The target is a bacterial class I SAM-dependent methyltransferase: MSQKTDGLHAVLSHPAVYDLLQNLLGARRSRARLIQDHIRPRQGDHVLDIGCGTGELFSQLPAGLRYIGFDLSQAYIEAARKRFGDRARFECMDVADYEVGQELQQKADLVLAIGILHHLDDARARSLMRTAHAALKPGGRFISLDGAYVDGQSAIAHGLISRDRGQSIRTPSAYQALAEAEFGMVKGQVRSDMLFVPYTHYIMECVR

The starting design is a 72-residue minibinder: MSEQERYLAEAVRDAQSKGRSPKITAGAVIALYLWMLANGWDVSREGLERFADRLEDPEAREVLRRYIEELR

Predicted structure:
Amino acid sequence: MSQKTDGLHAVLSHPAVYDLLQNLLGARRSRARLIQDHIRPRQGDHVLDIGCGTGELFSQLPAGLRYIGFDLSQAYIEAARKRFGDRARFECMDVADYEVGQELQQKADLVLAIGILHHLDDARARSLMRTAHAALKPGGRFISLDGAYVDGQSAIAHGLISRDRGQSIRTPSAYQALAEAEFGMVKGQVRSDMLFVPYTHYIMECVR
Amino acid sequence: MSEQERYLAEAVRDAQSKGRSPKITAGAVIALYLWMLANGWDVSREGLERFADRLEDPEAREVLRRYIEELR
């Protein structure tokens, strides 16, 4: 949806306005809470971050992790590489592709897909989770966070989510069902407190 | 009461229920306004200004007015 892209581009094309919006939304705090409450990385963990963007999550992870970020955008990957140098590895790849998963077989402690599943139709979401499962060590964990439709959510939360550019925003039960097709243990949690505005997420922790 | 006013009031109540500071509360109001505007909601600067004038918390009101000025 490129709904009124001229107005949207004017607001979002100003880097200072975009940075202010992200700060006011509480994006940095949201990532810190996700790391603390759900990701919970340990020293030496091998972490695969699917949809890493320019590496904002990596910038907040503790030191001592073996991190590989993946993104479809070559521009984002180049920016991440320039920003972080050899502190982390960044690759331009579509990790919903089984070929990438085969190269990473059973090596990861954590696979992250933060804000990714709601951009994928069911087939691609399942493929991504199958790749994540294959990449994980036994006992390793796949962590996802996505916007969700929840009964009784605030009118603001529903309105924001329904107008989000993610074309596959789902209910918790729909996210859960996709994950349970690929993982034997899936723990999900609805949270409405990740951002400073009322927005509802479903967060999954899936264990290999 | 306008649709815009209802949404902004809900954002304030949500922030207060979570114990957020007046500065964070004002920031949430502005962030919601900008997000709504970017997504084609029927919102206006005039409505935001009227909402700001009605905020009880003087610190939140002052911070919000400052943010509104920055949008010019």

The site is largely hydrophobic. Target Leu21, Leu24 and Leu25 form one helical patch, Ile156, Gly159 and Leu160 form another alongside Arg163, and a loop contributes Leu195 through Tyr199. The binder meets this surface mainly with helix 2, supported by helices 1 and 4 and its loops. All structures and binding effects described here are computed rather than measured.

Round 1 tries p.Ala31Leu in helix 2, and the predicted loss is large. Binder Ala31 rests against target Leu24 and Leu25, whereas the variant has no reliable bound pose. Leucine suits the greasy surroundings, so size is the likely problem. The starting design remains the running best.

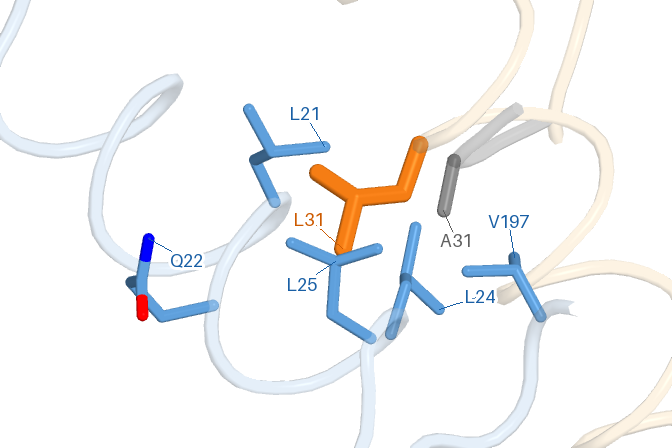
The p.Ala31Leu variant is overlaid on the earlier pose, with the old side chain gray, the new one orange, and target residues including Leu24 and Leu25 blue. Throughout, dashed lines are the polar contacts of just the one model drawn; a bond that most other predictions lack is treated as absent in the text.

Round 2 pairs p.Ala28Leu with p.Ala38Thr, which is expected to reduce affinity sharply. In helix 2, Ala28 touches target Phe196, while Ala38 has no consistent partner. The variant cannot be placed with confidence. Crowding near Phe196 is plausible, but neither swap is tested alone, and both are dropped.

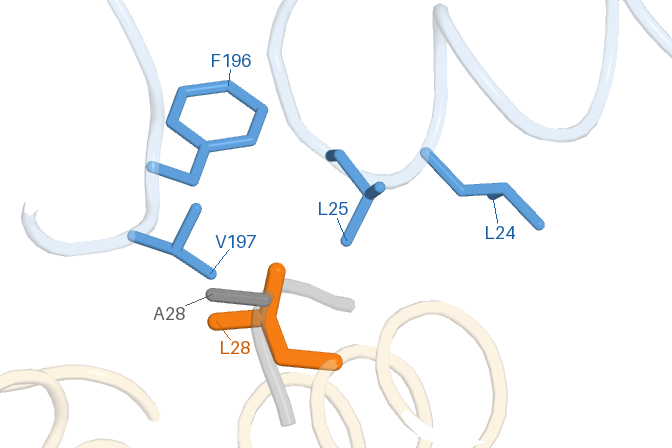
The p.Ala28Leu swap is shown with target Leu24, Leu25, Phe196 and Val197.

Round 3 makes the loop swap p.Trp41Leu, and predicted affinity is about unchanged. Tryptophan covers target Gly159, Leu160 and Arg163, while leucine reaches only Arg163. Binder Trp35 picks up target Gly159 and Arg163 but leaves Leu25 and Val197, and binder Tyr7 loses target Ala155. The interface seems to accommodate a smaller hydrophobic residue by rearranging. The running best keeps Trp41.

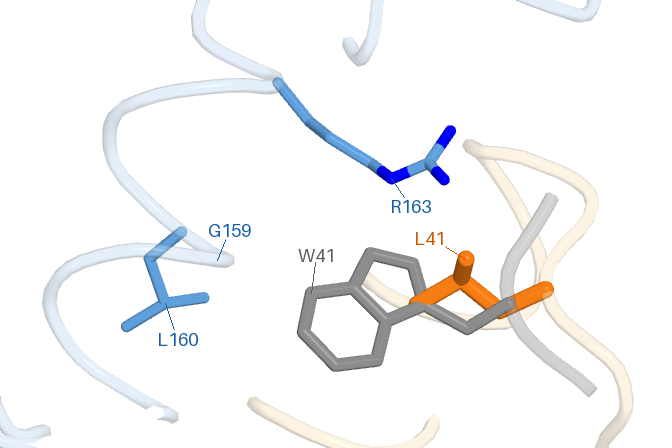
Target Gly159, Leu160 and Arg163 appear beside p.Trp41Leu.

In round 4, the design with p.Ile30Val and p.Trp41Arg is expected to be a weaker binder. Val30, in helix 2, preserves isoleucine's contact with target Leu24, but Arg41 only grazes target Gly159. Binder Trp35 also loses target Leu25, Val197 and Tyr199. A positive charge may be unwelcome near target Arg163, although the valine could contribute too. Neither swap is kept.

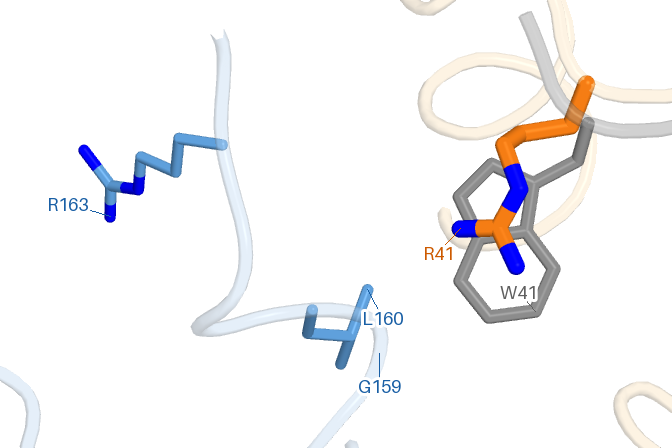
The p.Trp41Arg swap is drawn with target Gly159, Leu160 and Arg163.

Round 5 combines p.Arg20Ala and p.Trp41Asp, for a large predicted loss. Binder loop residue Arg20 sits near the like charge of target Arg29, but it also lies against target Phe196 and hydrogen-bonds to its backbone. Alanine's side chain cannot make that bond, and aspartate lacks Trp41's hydrophobic surface. Either could explain why no dependable pose emerges, and both are discarded.

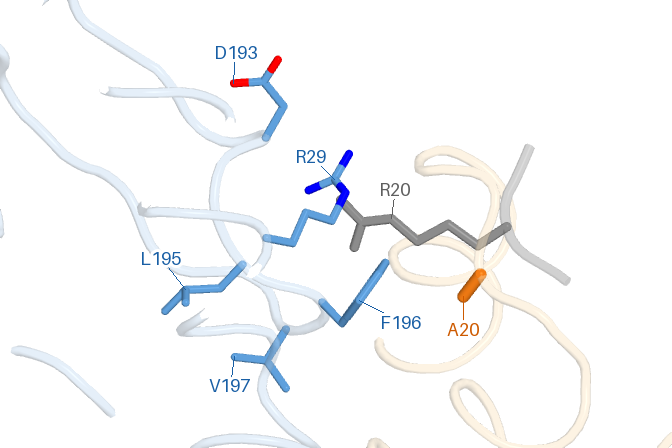
The view of p.Arg20Ala includes target Arg29 and Phe196.

Round 6 introduces p.Ala11Pro with p.Ala28Leu, and the result is a predicted loss. Ala11, in helix 1, originally brushes target Ile156, and Ala28 meets target Phe196. The variant's placement is uncertain. Proline tends to disrupt helices, and Leu28 again accompanies a setback, but their effects cannot be separated. Both alanines stay.

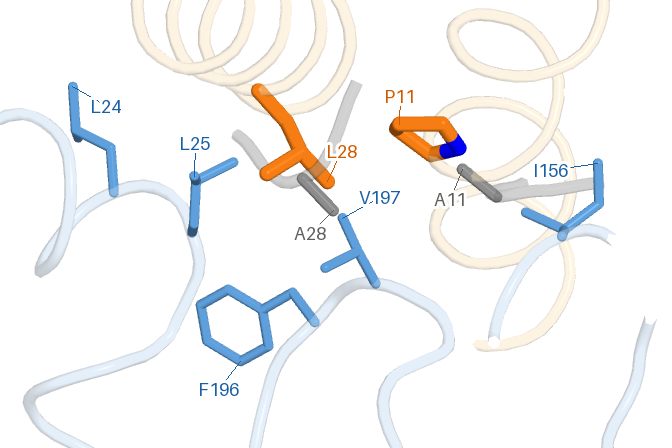
Both p.Ala28Leu and p.Ala11Pro appear with target residues including Ile156 and Phe196.

Round 7 changes helix 1 through p.Glu10Tyr and p.Asp14Glu, and is expected to give a much weaker binder. Glu10 hydrogen-bonds to target Ser154 and leans on Ile156, while Asp14 touches target Pro198. The variant yields no trustworthy pose. A bulky ring might disrupt the hydrogen bond, or the longer acid might fit poorly. The pair is set aside.

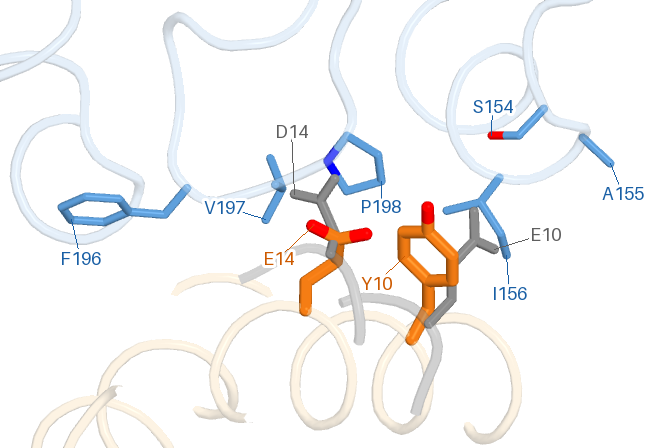
Target Ser154, Ile156 and Pro198 are among the residues drawn with p.Glu10Tyr and p.Asp14Glu.

Round 8 tests p.Trp35Tyr in helix 2, which is expected to reduce affinity. Tryptophan spans target Leu25, Leu160, Leu195, Val197 and Tyr199, whereas tyrosine retains only Leu160. The smaller, more polar ring apparently fits this hydrophobic pocket less well, and a new salt bridge from binder Glu3 to target Arg163 does not compensate. The swap is rejected.

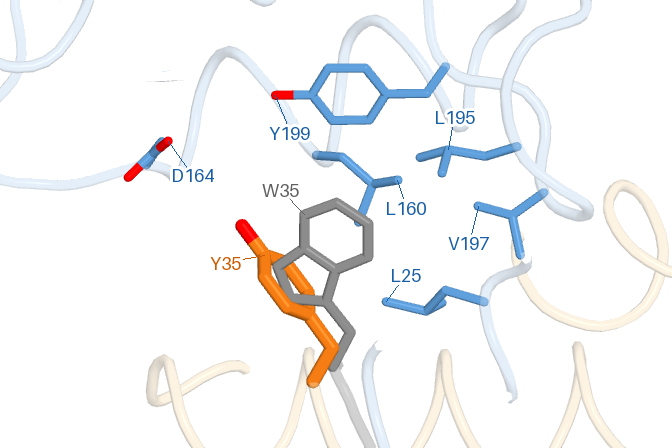
The p.Trp35Tyr swap is shown among target residues including Leu25, Leu160 and Tyr199.

With p.Ala11Tyr, round 9 brings a large predicted loss. Alanine makes only glancing contact with target Ile156, and the tyrosine variant has no convincing pose. A light contact need not mean spare room, and the ring probably cannot fit here. Ala11 stays.

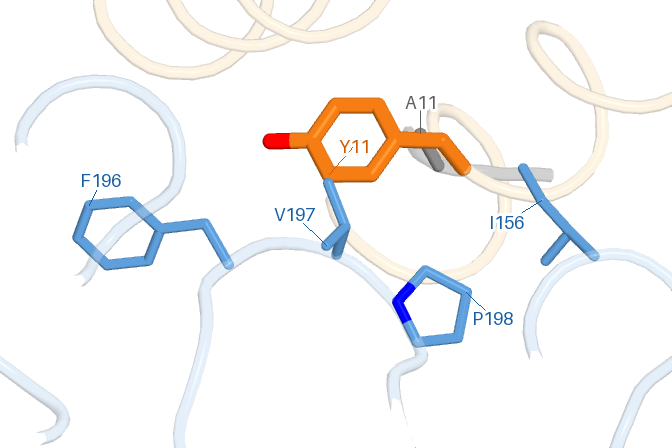
Target Ile156, Phe196, Val197 and Pro198 accompany p.Ala11Tyr.

Round 10 joins p.Tyr7Met to p.Tyr67Ile and is expected to reduce affinity greatly. Tyr7 in helix 1 covers target Ala155 and Ile156, and Tyr67 in helix 4 meets target Leu24. The replacements' contacts cannot be assigned reliably. The broad rings may brace the binder on separate patches, though either swap could dominate. Both tyrosines are retained.

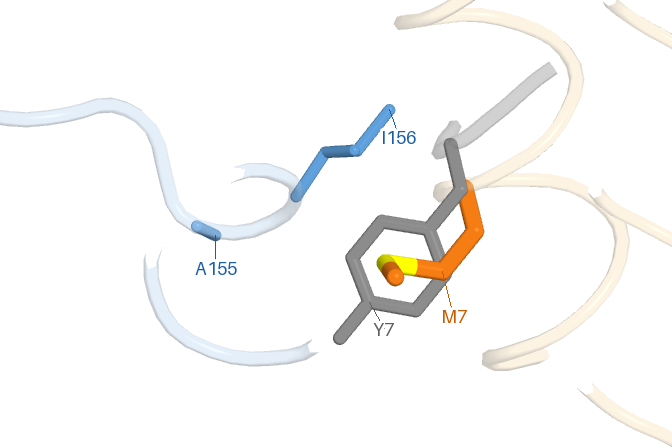
The p.Tyr7Met swap appears with target Ala155 and Ile156.

In round 11, p.Glu10Asp and p.Leu32Tyr produce a large predicted loss. Leu32, in helix 2, nestles against target Ile156 and Leu160, where tyrosine may be too bulky. Aspartate may also be too short for Glu10's hydrogen bond to target Ser154. Without a credible pose, both explanations remain guesses. The starting design is still the running best.

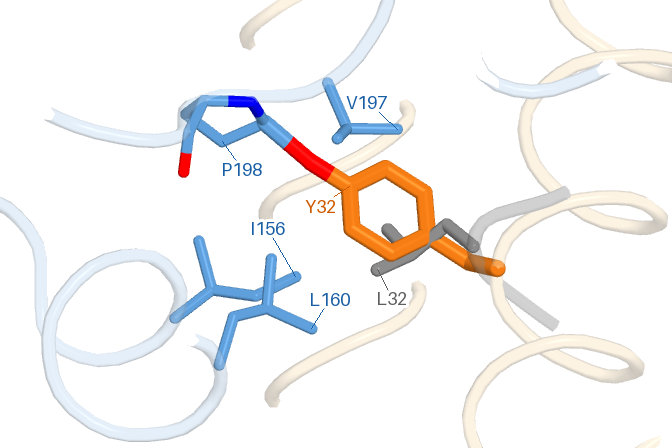
The close-up of p.Leu32Tyr shows target Ile156, Leu160, Val197 and Pro198.

Round 12 tries p.Trp41Phe, which is expected to enhance affinity. Phenylalanine touches target Gly159, Leu160 and Arg163 just as tryptophan does, so the contacts alone do not explain the gain. A compact ring may sit more neatly over the glycine while preserving coverage that leucine loses. This variant becomes the running best.

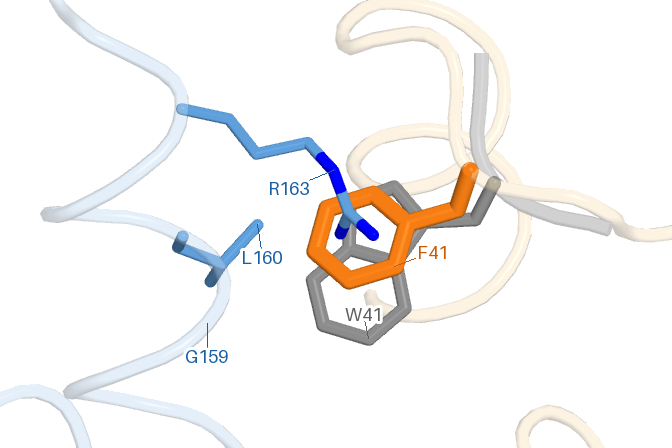
The p.Trp41Phe swap is pictured beside target Gly159, Leu160 and Arg163.

Round 13 applies p.Leu32Arg and p.Phe41Gln, and the variant is expected to be a far weaker binder. Both original residues touch target Leu160 and its neighbours, and no reliable pose survives their replacement. Putting a charge and a polar amide against this hydrophobic patch is probably costly, though their shares are unknown. Leu32 and Phe41 stay.

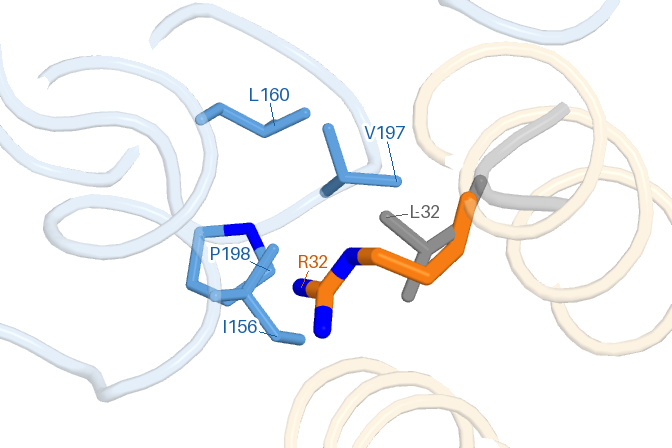
Overlaid on the earlier pose, p.Leu32Arg appears with target Ile156, Leu160, Val197 and Pro198.

Round 14 combines p.Trp35Met and p.Glu70Gln, for a predicted gain. Met35 keeps target Leu25 and Leu160 but gives up Leu195 and Tyr199, while binder Met36 and Phe41 now reach target Ile156. In helix 4, Gln70 skims target Leu20, where glutamate had no steady partner. Flexible, nonpolar methionine may let helix 2 settle in a way tyrosine does not, but removing the charge at position 70 could also matter. Both swaps join Phe41 in the running best.

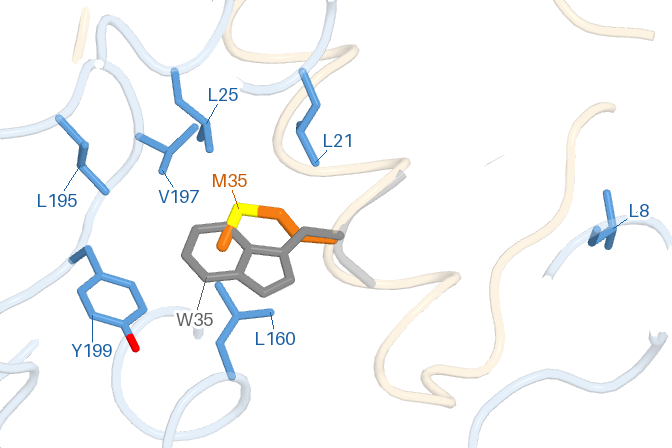
Target Leu25, Leu160, Leu195 and Tyr199 are among the residues around p.Trp35Met.

Round 15 makes p.Val63Ala and p.Leu64Ala in helix 4, and the design is expected to be a stronger binder. Neither position steadily contacts the target before or after. Elsewhere, binder Leu32 registers contact with target Leu160 again, and binder Gln70 rests more fully on target Leu20. The effect seems indirect, perhaps a small repacking of the binder's helices. Both swaps are kept.

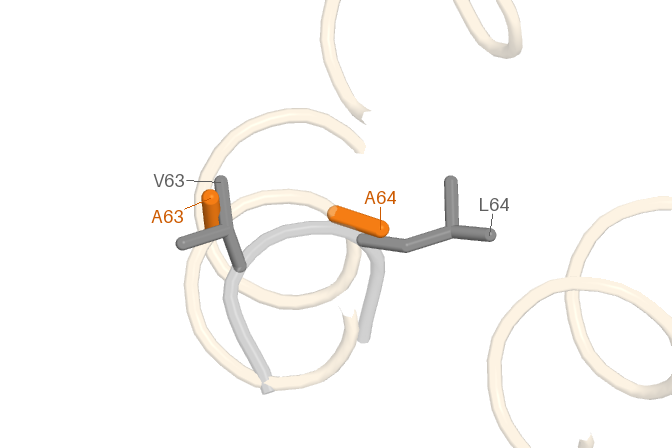
The p.Val63Ala and p.Leu64Ala swaps are shown with no target residue near enough to draw.

The overall best carries p.Trp35Met, p.Trp41Phe, p.Val63Ala, p.Leu64Ala and p.Glu70Gln. Its interface is modelled with confidence, and it is expected to be a far stronger binder than the start: MSEQERYLAEAVRDAQSKGRSPKITAGAVIALYLMMLANGFDVSREGLERFADRLEDPEAREAARRYIEQLR

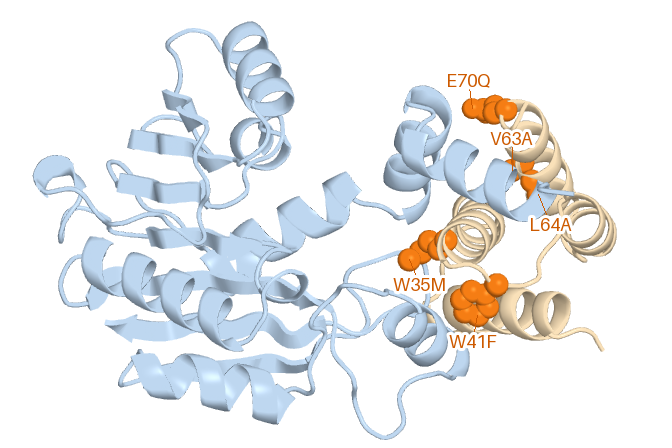
The whole final complex shows the target in pale blue, the binder in pale orange, and side chains that differ from the start as orange spheres.

For this target, the predictions favor a hydrophobic helix 2 with closely matched side-chain sizes. Binder Ile30, a small Ala31 and Leu34 cover the patch around target Leu21, Leu24 and Leu25. Binder Leu32 and Met36 meet target Ile156, and a flexible Met35 reaches target Leu25, Leu160 and, in the final model, Tyr199. At binder position 41, phenylalanine fares best of the residues tried over target Gly159, Leu160 and Arg163.

Around that core, the favored binder retains aromatic Tyr7 and Tyr67, hydrogen bonds from Glu10 to target Ser154 and from Lys18 to the target Ser192 backbone, and Arg20 and Ile24 against target Phe196. Its Asp42 forms a salt bridge with target Lys4. Met35 with Gln70, and Ala63 with Ala64, are supported only as pairs. The predictions argue against bulk at binder positions 11 and 31 and against tyrosine at 35. Less certainly, because the evidence comes from paired swaps, they also discourage bulk at 28 and charged or polar side chains at 32 and 41.